Biochemist: Which surface of the target, a DUF3617 family protein from Pseudovibrio, does this antibody Fv cover?

The target sequence is: MKLRQTTFMCMFFSTFAFLVSAAQAQTACEVRKSEMAELGDWENPKARLKELSQIEVEGQCLDGQLVVRARAFTSCSPRDCKWGWAPGQLSFSGVLTFRFGGFFKAQHIELRPMGERIQAYVRTENHDPTIPNKTRSYILVRQ

The starting Fv is: VH: QITLKESGPTLVKPTQTLTLTCTVSGFSLEDYEVHWIRQPPGKALEWLGVIYSFGITYYNAAFMSRLTITKDNSKNQVVLTMNNMDPVDTATYYCARNLYGGSGFAYWGQGTLVTVSS VL: DIQMTQSPSSLSASVGDRVTITCKASQDIDDDYAWYQQKPGKAPKLLIYDARKRFTGVPDRFSGSGYGTDFTFTISSLQPEDIATYFCQQYNSFIWTFGQGTKLEIK

Structure prediction before any mutation:
Amino acid sequence: MKLRQTTFMCMFFSTFAFLVSAAQAQTACEVRKSEMAELGDWENPKARLKELSQIEVEGQCLDGQLVVRARAFTSCSPRDCKWGWAPGQLSFSGVLTFRFGGFFKAQHIELRPMGERIQAYVRTENHDPTIPNKTRSYILVRQ
Amino acid sequence: QITLKESGPTLVKPTQTLTLTCTVSGFSLEDYEVHWIRQPPGKALEWLGVIYSFGITYYNAAFMSRLTITKDNSKNQVVLTMNNMDPVDTATYYCARNLYGGSGFAYWGQGTLVTVSS
Amino acid sequence: DIQMTQSPSSLSASVGDRVTITCKASQDIDDDYAWYQQKPGKAPKLLIYDARKRFTGVPDRFSGSGYGTDFTFTISSLQPEDIATYFCQQYNSFIWTFGQGTKLEIK
Repeated sequence: MKLRQTTFMCMFFSTFAFLVSAAQAQTACEVRKSEMAELGDWENPKARLKELSQIEVEGQCLDGQLVVRARAFTSCSPRDCKWGWAPGQLSFSGVLTFRFGGFFKAQHIELRPMGERIQAYVRTENHDPTIPNKTRSYILVRQ
Repeated sequence: QITLKESGPTLVKPTQTLTLTCTVSGFSLEDYEVHWIRQPPGKALEWLGVIYSFGITYYNAAFMSRLTITKDNSKNQVVLTMNNMDPVDTATYYCARNLYGGSGFAYWGQGTLVTVSS
Repeated sequence: DIQMTQSPSSLSASVGDRVTITCKASQDIDDDYAWYQQKPGKAPKLLIYDARKRFTGVPDRFSGSGYGTDFTFTISSLQPEDIATYFCQQYNSFIWTFGQGTKLEIK
């Protein structure tokens, strides 16, 4: 769907024009949100201990701007370990990425939709630069 | 040692723009997000917004129209700009860092009181 | 916005008492929740994060519990240095919010 051009009746009704323009921007954002395949709750049905077990991806339109965040979990005992909410950004190539900061390391997740599944590439960067980065890949399904 | 320190004017006239700088040390702005929080005298803390490590910003909706947060990683500085100041904006302004991304604030600056009056 | 409502707004107790402060979120925030201590003229200090985890260096007398909407902060045996205002905070939504504070005084 393309953004409808606002016919600007440049009168003395600036407040009215802002309201119409804001409504069109919000509508365009909701369309972009509905087209984002990464949104939703994803699980790794084969998660082993310390492996990525779940990713929740949320989107919201704030003043016509699509903002995306994710929360991730690794399999832990007695319950999964949570990575707090992190904002999403698009890489130069258009890939949705998230960075989760931790006490001693950062976890980067790239999400690549694969039809009904999604591939998650998880790269671990230790704050100590002498520890090598580590990358794991997971295939997730919708919950 | 992780530290944050706010600096900038302590007196601002109504309608003027406030600019505050948060200078950080002991961590990289490429690794951690920084938040701005304020506290009017005798009142609750108000979260203003955040700038994330790769430059994405989120703002509290109540301030979004007049608030901008920027940073310079090489100078270890995060800058708050708030337009159209009003006496109700009189508060102590803090910058803070999470314990880990998306968590509570483990590290705070000492705060700077900004008074908005004629 | 998620509202964080603390009870009570002020509290007077004796040294050695068990002190309980509650915080209620207007919607489910899981355990994305913290408690802070603030003394006059000072920045807040983190005590509890993720509802029940103590931050490094925080004495064992401070504890937190809860999940979802109802959260409790406890000082098991009040000490004179615990005179302060205590705040709860949520970090579950896109916009973060604080409780209004509970002022704790010693009788």

Structural biologist: It covers several strands and adjoining loops, including basic Arg69, Arg71, Lys82 and Arg99 and nonpolar Val67, Trp85 and Pro87. Target residues have no prefix, while H: and L: mark the heavy and light chains, each numbered sequentially. All structures and outcomes here are computed predictions, plausible but untested by experiment.

Biochemist: With the starting Fv as our reference, what do L:Asp30Glu, L:Asp50Tyr and L:Asn92Leu do?

Structural biologist: L:Asp30 forms a salt bridge with Arg71, L:Asp50 grazes Lys82, and L:Asn92 makes backbone hydrogen bonds to Arg69 and Trp85. The step is a predicted loss. The variant has no reliable modelled placement, so no mutation can be singled out.

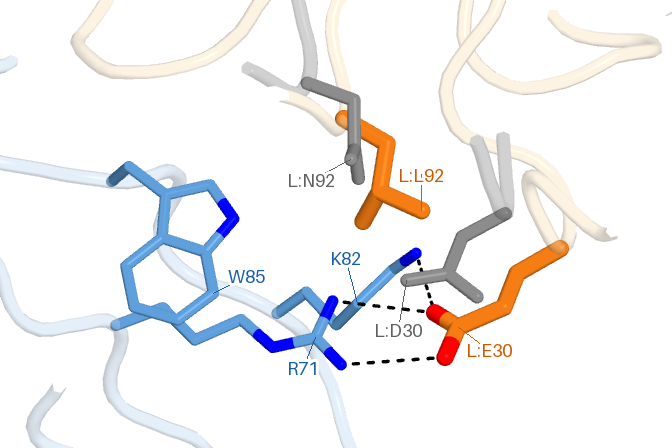
L:Asn92Leu and L:Asp30Glu near Arg71, Lys82 and Trp85, with old side chains gray, new ones orange and target residues blue. The close-ups each come from a single predicted structure, whose polar contacts are dashed; only those that persist from model to model count as bonds in the text.

Biochemist: What about H:Ile56Ala, H:Leu99Ile and L:Phe94Tyr?

Structural biologist: H:Ile56 brushes Gly88, H:Leu99 rests on Phe103, and L:Phe94 lies against Gln60, Val67 and Arg69. This is expected to be a weaker binder. Its geometry is too uncertain to say why.

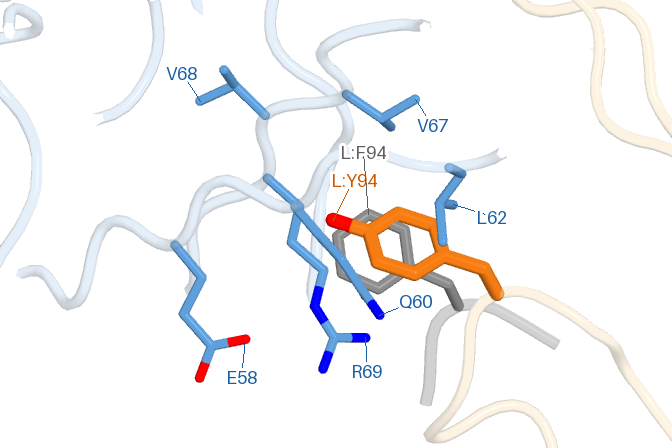
L:Phe94Tyr beside Gln60, Val67 and Arg69.

Biochemist: And L:Ser93Gln alone?

Structural biologist: This CDR-L3 serine makes a backbone hydrogen bond to Arg69. Replacing it brings a predicted loss. Glutamine may be too long here, though no dependable pose confirms that.

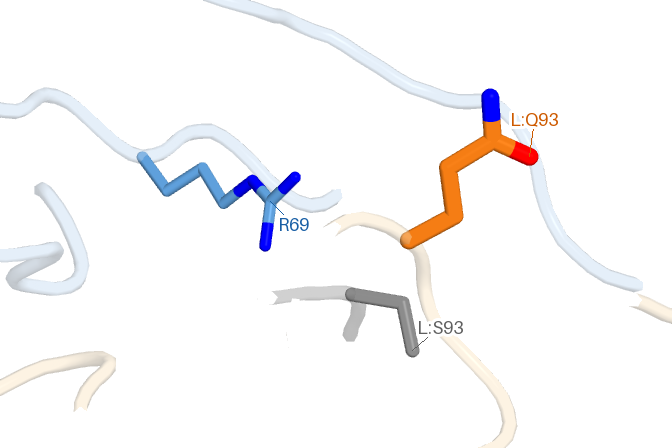
L:Ser93Gln next to Arg69.

Biochemist: How do H:Ser53Lys, H:Ile56Met and H:Gly101Lys fare?

Structural biologist: H:Ser53 has no consistent contact, H:Ile56 skims Gly88, and H:Gly101 pairs backbone to backbone with the target's Gly101. Predicted binding weakens. The new contacts are unresolved, but lysine might crowd that close backbone pairing.

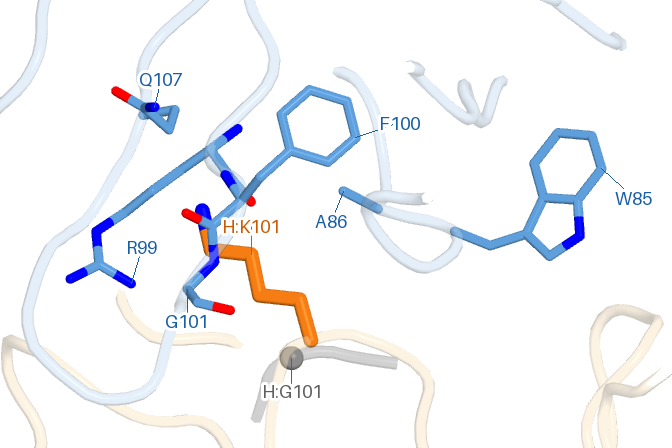
H:Gly101Lys, overlaid on the reference pose, near the target's Trp85, Phe100 and Gly101.

Biochemist: What happens with H:Asp31Gly, H:Gly101Asn and L:Asp31Thr?

Structural biologist: H:Asp31 holds Arg99 by a salt bridge and a backbone hydrogen bond, H:Gly101 makes its backbone pairing, and L:Asp31 pairs with Lys82. The result is a predicted loss, leaving the reference unchanged. Removing acids that face basic residues could contribute, but the pose is uncertain.

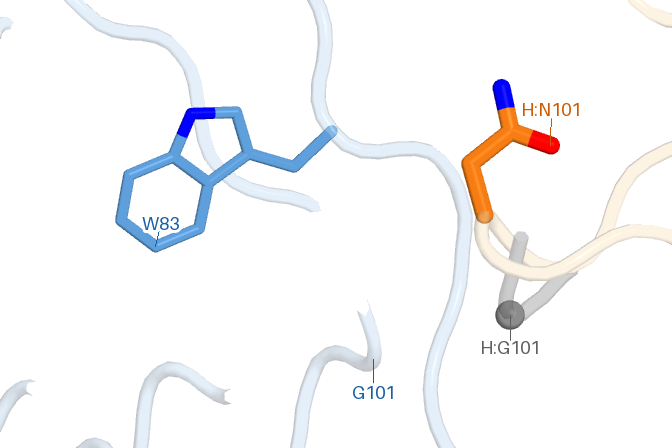
H:Gly101Asn with the target's Trp83 and Gly101.

Biochemist: And H:Tyr100Ser, H:Gly101Ala and L:Asn92Asp?

Structural biologist: In CDR-H3, H:Tyr100 leans on the target's Gly102 and H:Gly101 bonds to its Gly101, while L:Asn92 bonds to Arg69 and Trp85. This step is a predicted gain and becomes the reference. H:Ser100 touches only lightly, H:Ala101 keeps the backbone bond and adds packing on Phe100, and L:Asp92 forms a salt bridge with Arg71. H:Leu99 loses contact with Phe103. Any of the three mutations could be responsible.

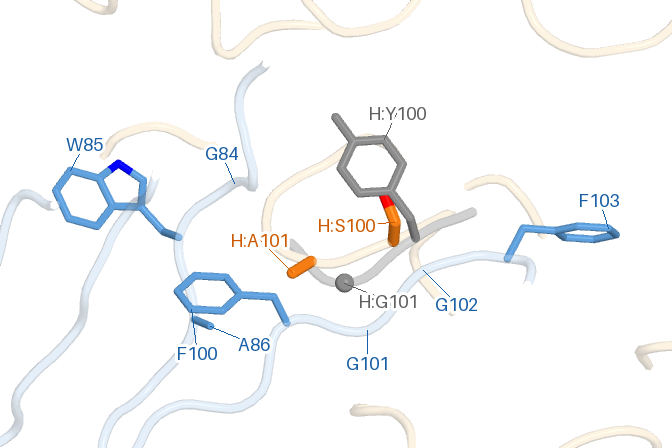
H:Gly101Ala and H:Tyr100Ser near the target's Phe100, Gly101 and Gly102.

Biochemist: What does L:Phe94Tyr do by itself on this background?

Structural biologist: The phenylalanine sits against Gln60, Leu62, Val67 and Arg69. Predicted binding is essentially unchanged, so the reference stays. Tyrosine covers the same residues, and H:Ala101 gains a backbone bond to Gly84. The shared aromatic ring apparently does the work, with little added by the hydroxyl.

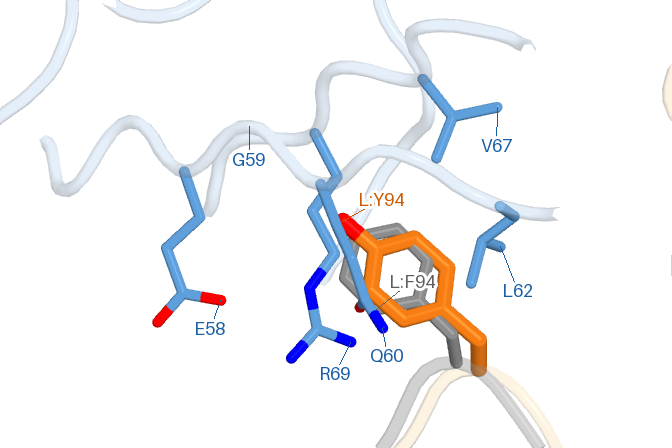
L:Phe94Tyr among Gln60, Leu62, Val67 and Arg69.

Biochemist: How about H:Gly102Ala, L:Tyr91Thr and L:Phe94Asp?

Structural biologist: H:Gly102 shares a backbone hydrogen bond with Trp85, L:Tyr91 just reaches that tryptophan, and L:Phe94 covers the patch around Leu62 and Val67. The predicted loss is large, and no trustworthy pose emerges. Putting a charge on nonpolar side chains is probably costly, although the other mutations may contribute.

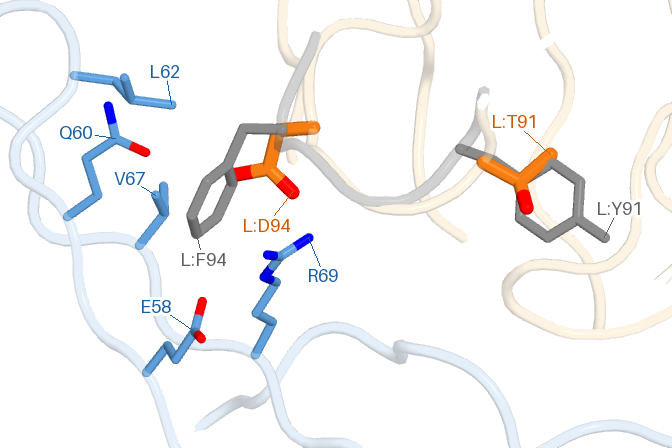
L:Phe94Asp and L:Tyr91Thr, overlaid on the reference pose, with Leu62, Val67 and Arg69.

Biochemist: What follows from H:Ala101Ser?

Structural biologist: The alanine touches Phe100 and pairs with the backbone of the target's Gly101. The variant is expected to be a stronger binder and takes over as reference. Serine keeps both contacts, and its hydroxyl adds a hydrogen bond to that same backbone, the likely source of the gain. Elsewhere, L:Asp50 picks up a salt bridge with Lys82.

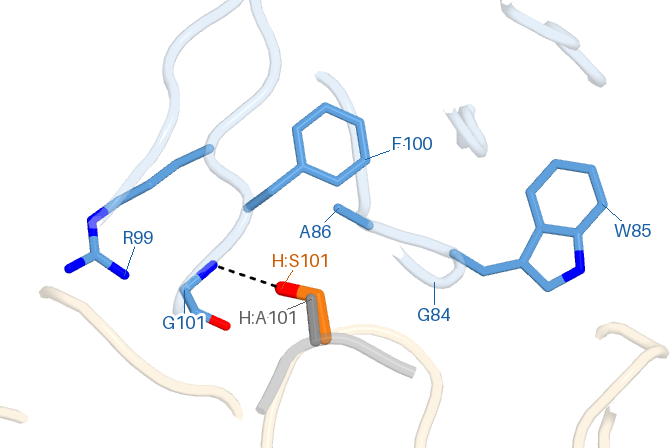
H:Ala101Ser beside the target's Phe100 and Gly101.

Biochemist: And H:Ser100Tyr, which restores the starting residue?

Structural biologist: The serine only grazes the target's Gly101 and Gly102. Tyrosine gives a predicted loss, so serine stays. The ring reaches Lys82, Trp83, Gly84, Gly102 and Phe103, but H:Gly102 loses its bond to Trp85. H:Asp31 also cedes its backbone bond with Arg99 to H:Glu30 and approaches the like-charged Glu125. The bulky ring seems to win its contacts by displacing others.

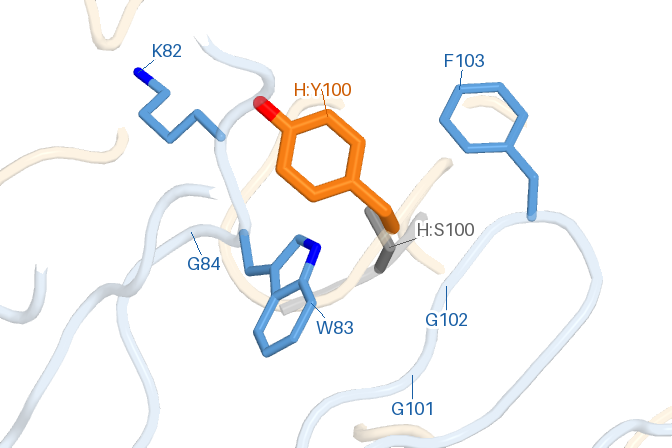
H:Ser100Tyr with Lys82, Trp83, Gly84 and Phe103.

Biochemist: What of H:Tyr32His, H:Tyr52Leu and H:Tyr59Leu?

Structural biologist: H:Tyr52 rests on Pro87. H:Tyr32 lightly touches Arg99, Gly101, Gly102 and His127, and H:Tyr59 brushes Leu62. This is expected to be a much weaker binder, with no settled pose. Aromatic rings stack well on proline, so losing H:Tyr52 is a plausible cause, though it is not isolated.

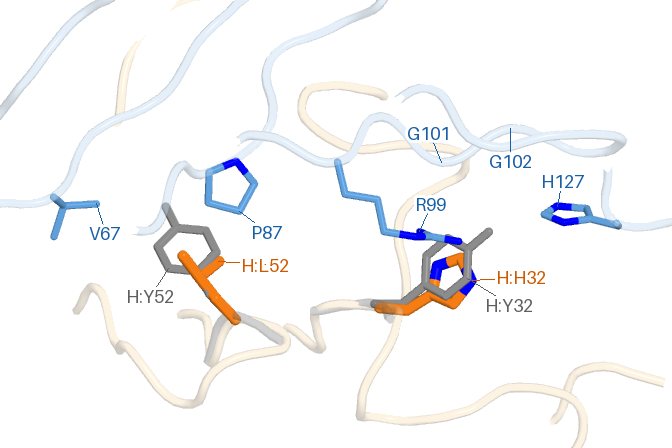
H:Tyr52Leu and H:Tyr32His, overlaid on the reference pose, near Pro87, Arg99 and His127.

Biochemist: How does L:Asp92Leu compare?

Structural biologist: The aspartate has a salt bridge with Arg71 and backbone bonds to Arg69 and Trp85. This single mutation causes a large predicted loss. Leucine keeps the Arg69 bond and lies against Trp85, but the Trp85 bond and Arg71 bridge disappear, as does the bridge from L:Asp50 to Lys82. A greasy side chain probably suits these charged surroundings poorly.

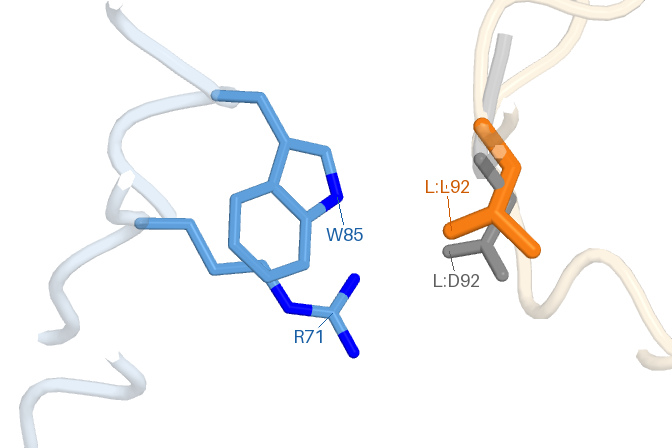
L:Asp92Leu beside Arg71 and Trp85.

Biochemist: And H:Tyr58Val, in CDR-H2?

Structural biologist: The tyrosine contacts Leu62 and Val67. Valine yields a predicted gain and joins the reference. It touches the same pair, and L:Phe94 now settles against Leu62. A compact side chain may let both chains fit this nonpolar patch more snugly.

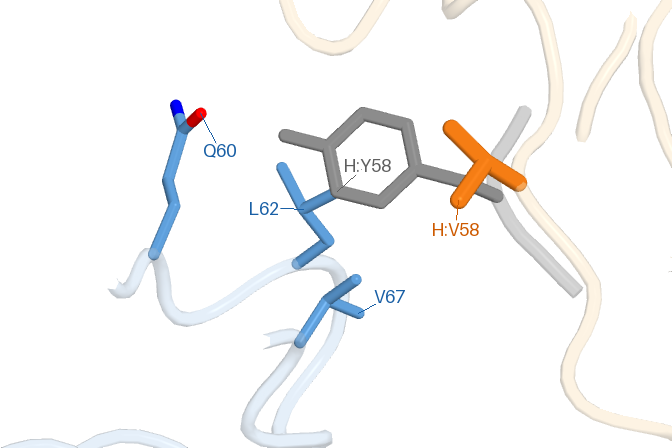
H:Tyr58Val near Gln60, Leu62 and Val67.

Biochemist: What does L:Asp32Leu do?

Structural biologist: This CDR-L1 aspartate bridges Arg71 and Lys82 and hydrogen-bonds to Trp85. The step is a predicted loss. Leucine makes only glancing contact with them, and presumably cannot make up for the carboxylate's polar bonds.

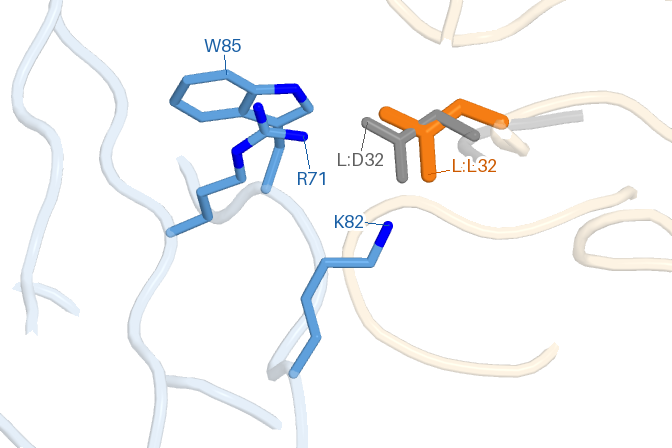
L:Asp32Leu with Arg71, Lys82 and Trp85.

Biochemist: What about returning to asparagine with L:Asp92Asn?

Structural biologist: The aspartate pairs with Arg71 and hydrogen-bonds to Arg69 and Trp85. The prediction is about level, and the reference keeps aspartate. Asparagine retains only the backbone bond to Arg69, so this salt bridge looks dispensable. That suggests leucine's problem is its nonpolar character, and that the earlier three-mutation gain owes more to the CDR-H3 changes.

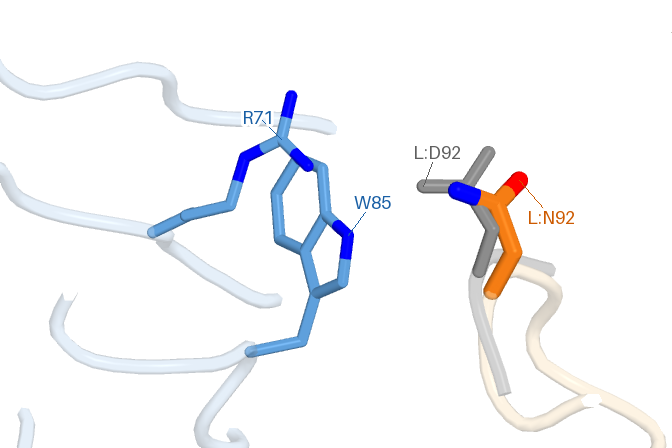
L:Asp92Asn next to Arg71 and Trp85.

Biochemist: How do H:Tyr32Lys, H:Ser101Leu and L:Ser93Asp turn out?

Structural biologist: H:Tyr32 skims the area around Arg99, H:Ser101 engages the target's Phe100 and Gly101, and L:Ser93 bonds to Arg69. Together they produce a large predicted loss. H:Lys32 finds no stable partner, H:Leu101 touches Phe100 but loses the bonds to Gly101, and L:Asp93 keeps its backbone bond. H:Asp31 also loosens from Arg99, and H:Phe54 from Gly88. Leucine may pry the backbones apart, though the blame could be shared.

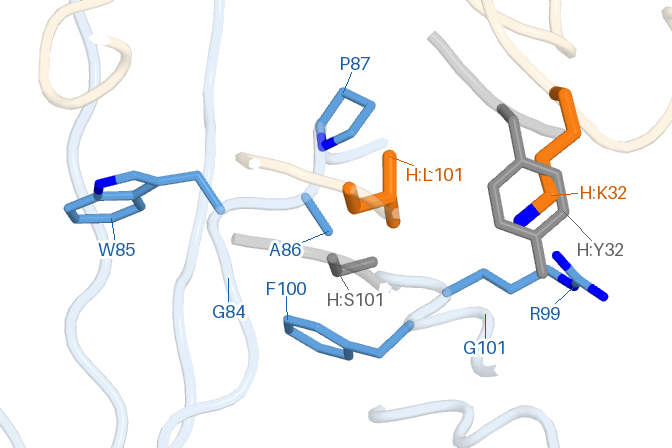
H:Ser101Leu and H:Tyr32Lys near the target's Arg99, Phe100 and Gly101.

Biochemist: And H:Glu30Thr, H:Asp31Leu and L:Asp92Lys?

Structural biologist: H:Glu30 has no lasting contact, while H:Asp31 and L:Asp92 form salt bridges with Arg99 and Arg71, respectively. Predicted binding hardly moves, and the reference stands. H:Thr30 remains unengaged, and H:Leu31 keeps the packing and backbone bond to Arg99. L:Lys92 still bonds to Arg69, despite lying near the like-charged Arg71. Neither bridge seems essential, although opposing effects could cancel.

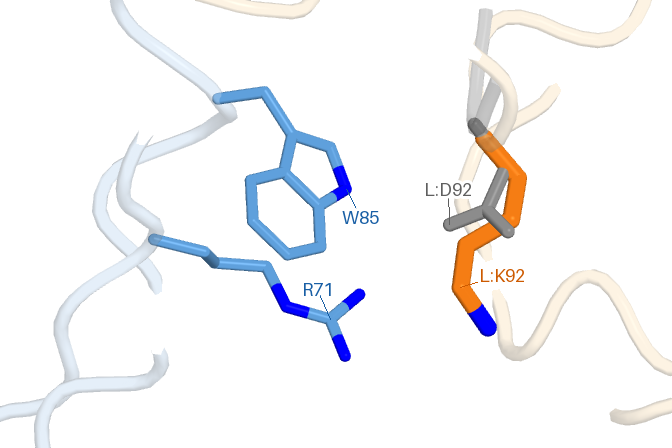
L:Asp92Lys with Arg71 and Trp85.

Biochemist: Which design ranks highest overall?

Structural biologist: The one carrying H:Tyr58Val, H:Tyr100Ser, H:Gly101Ser and L:Asn92Asp, which is expected to be a much stronger binder than the start.

Its sequence is: VH: QITLKESGPTLVKPTQTLTLTCTVSGFSLEDYEVHWIRQPPGKALEWLGVIYSFGITVYNAAFMSRLTITKDNSKNQVVLTMNNMDPVDTATYYCARNLSSGSGFAYWGQGTLVTVSS VL: DIQMTQSPSSLSASVGDRVTITCKASQDIDDDYAWYQQKPGKAPKLLIYDARKRFTGVPDRFSGSGYGTDFTFTISSLQPEDIATYFCQQYDSFIWTFGQGTKLEIK

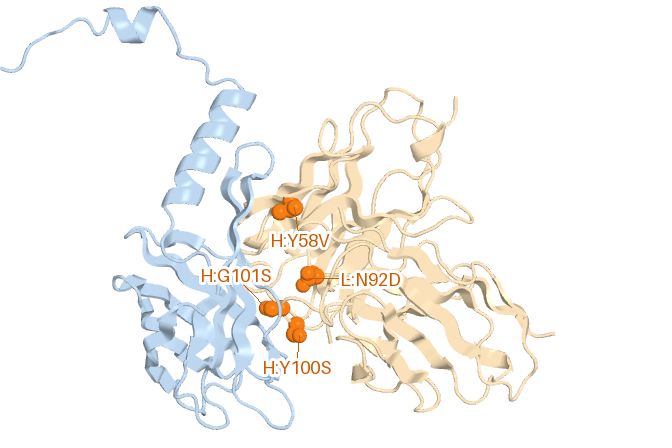
The whole final complex, with the target pale blue, the binder pale orange and side chains that differ from the start as orange spheres.

Biochemist: So what does this target want from a binder?

Structural biologist: The predictions favor small CDR-H3 residues that let the backbones meet. H:Ser101 adds a hydrogen bond to the target's Gly101, and H:Ser100 leaves H:Gly102 paired with Trp85. Over Leu62 and Val67, they favor compact H:Val58 and an aromatic ring at L:94, either phenylalanine or tyrosine.

Among the salt bridges, the best case is for L:Asp32, facing Arg71 and Lys82. Position L:92 accepts aspartate, asparagine and, in combination, lysine, so polarity appears to matter more there than charge. The predictions also favor keeping L:Ser93 and, less certainly, H:Tyr52 against Pro87.

They disfavor leucine at L:32 or L:92, glutamine at L:93, and tyrosine at H:100, despite its extra contacts. Larger residues at H:101 and an acid at L:94 also look best avoided, though that evidence comes only from combined mutations.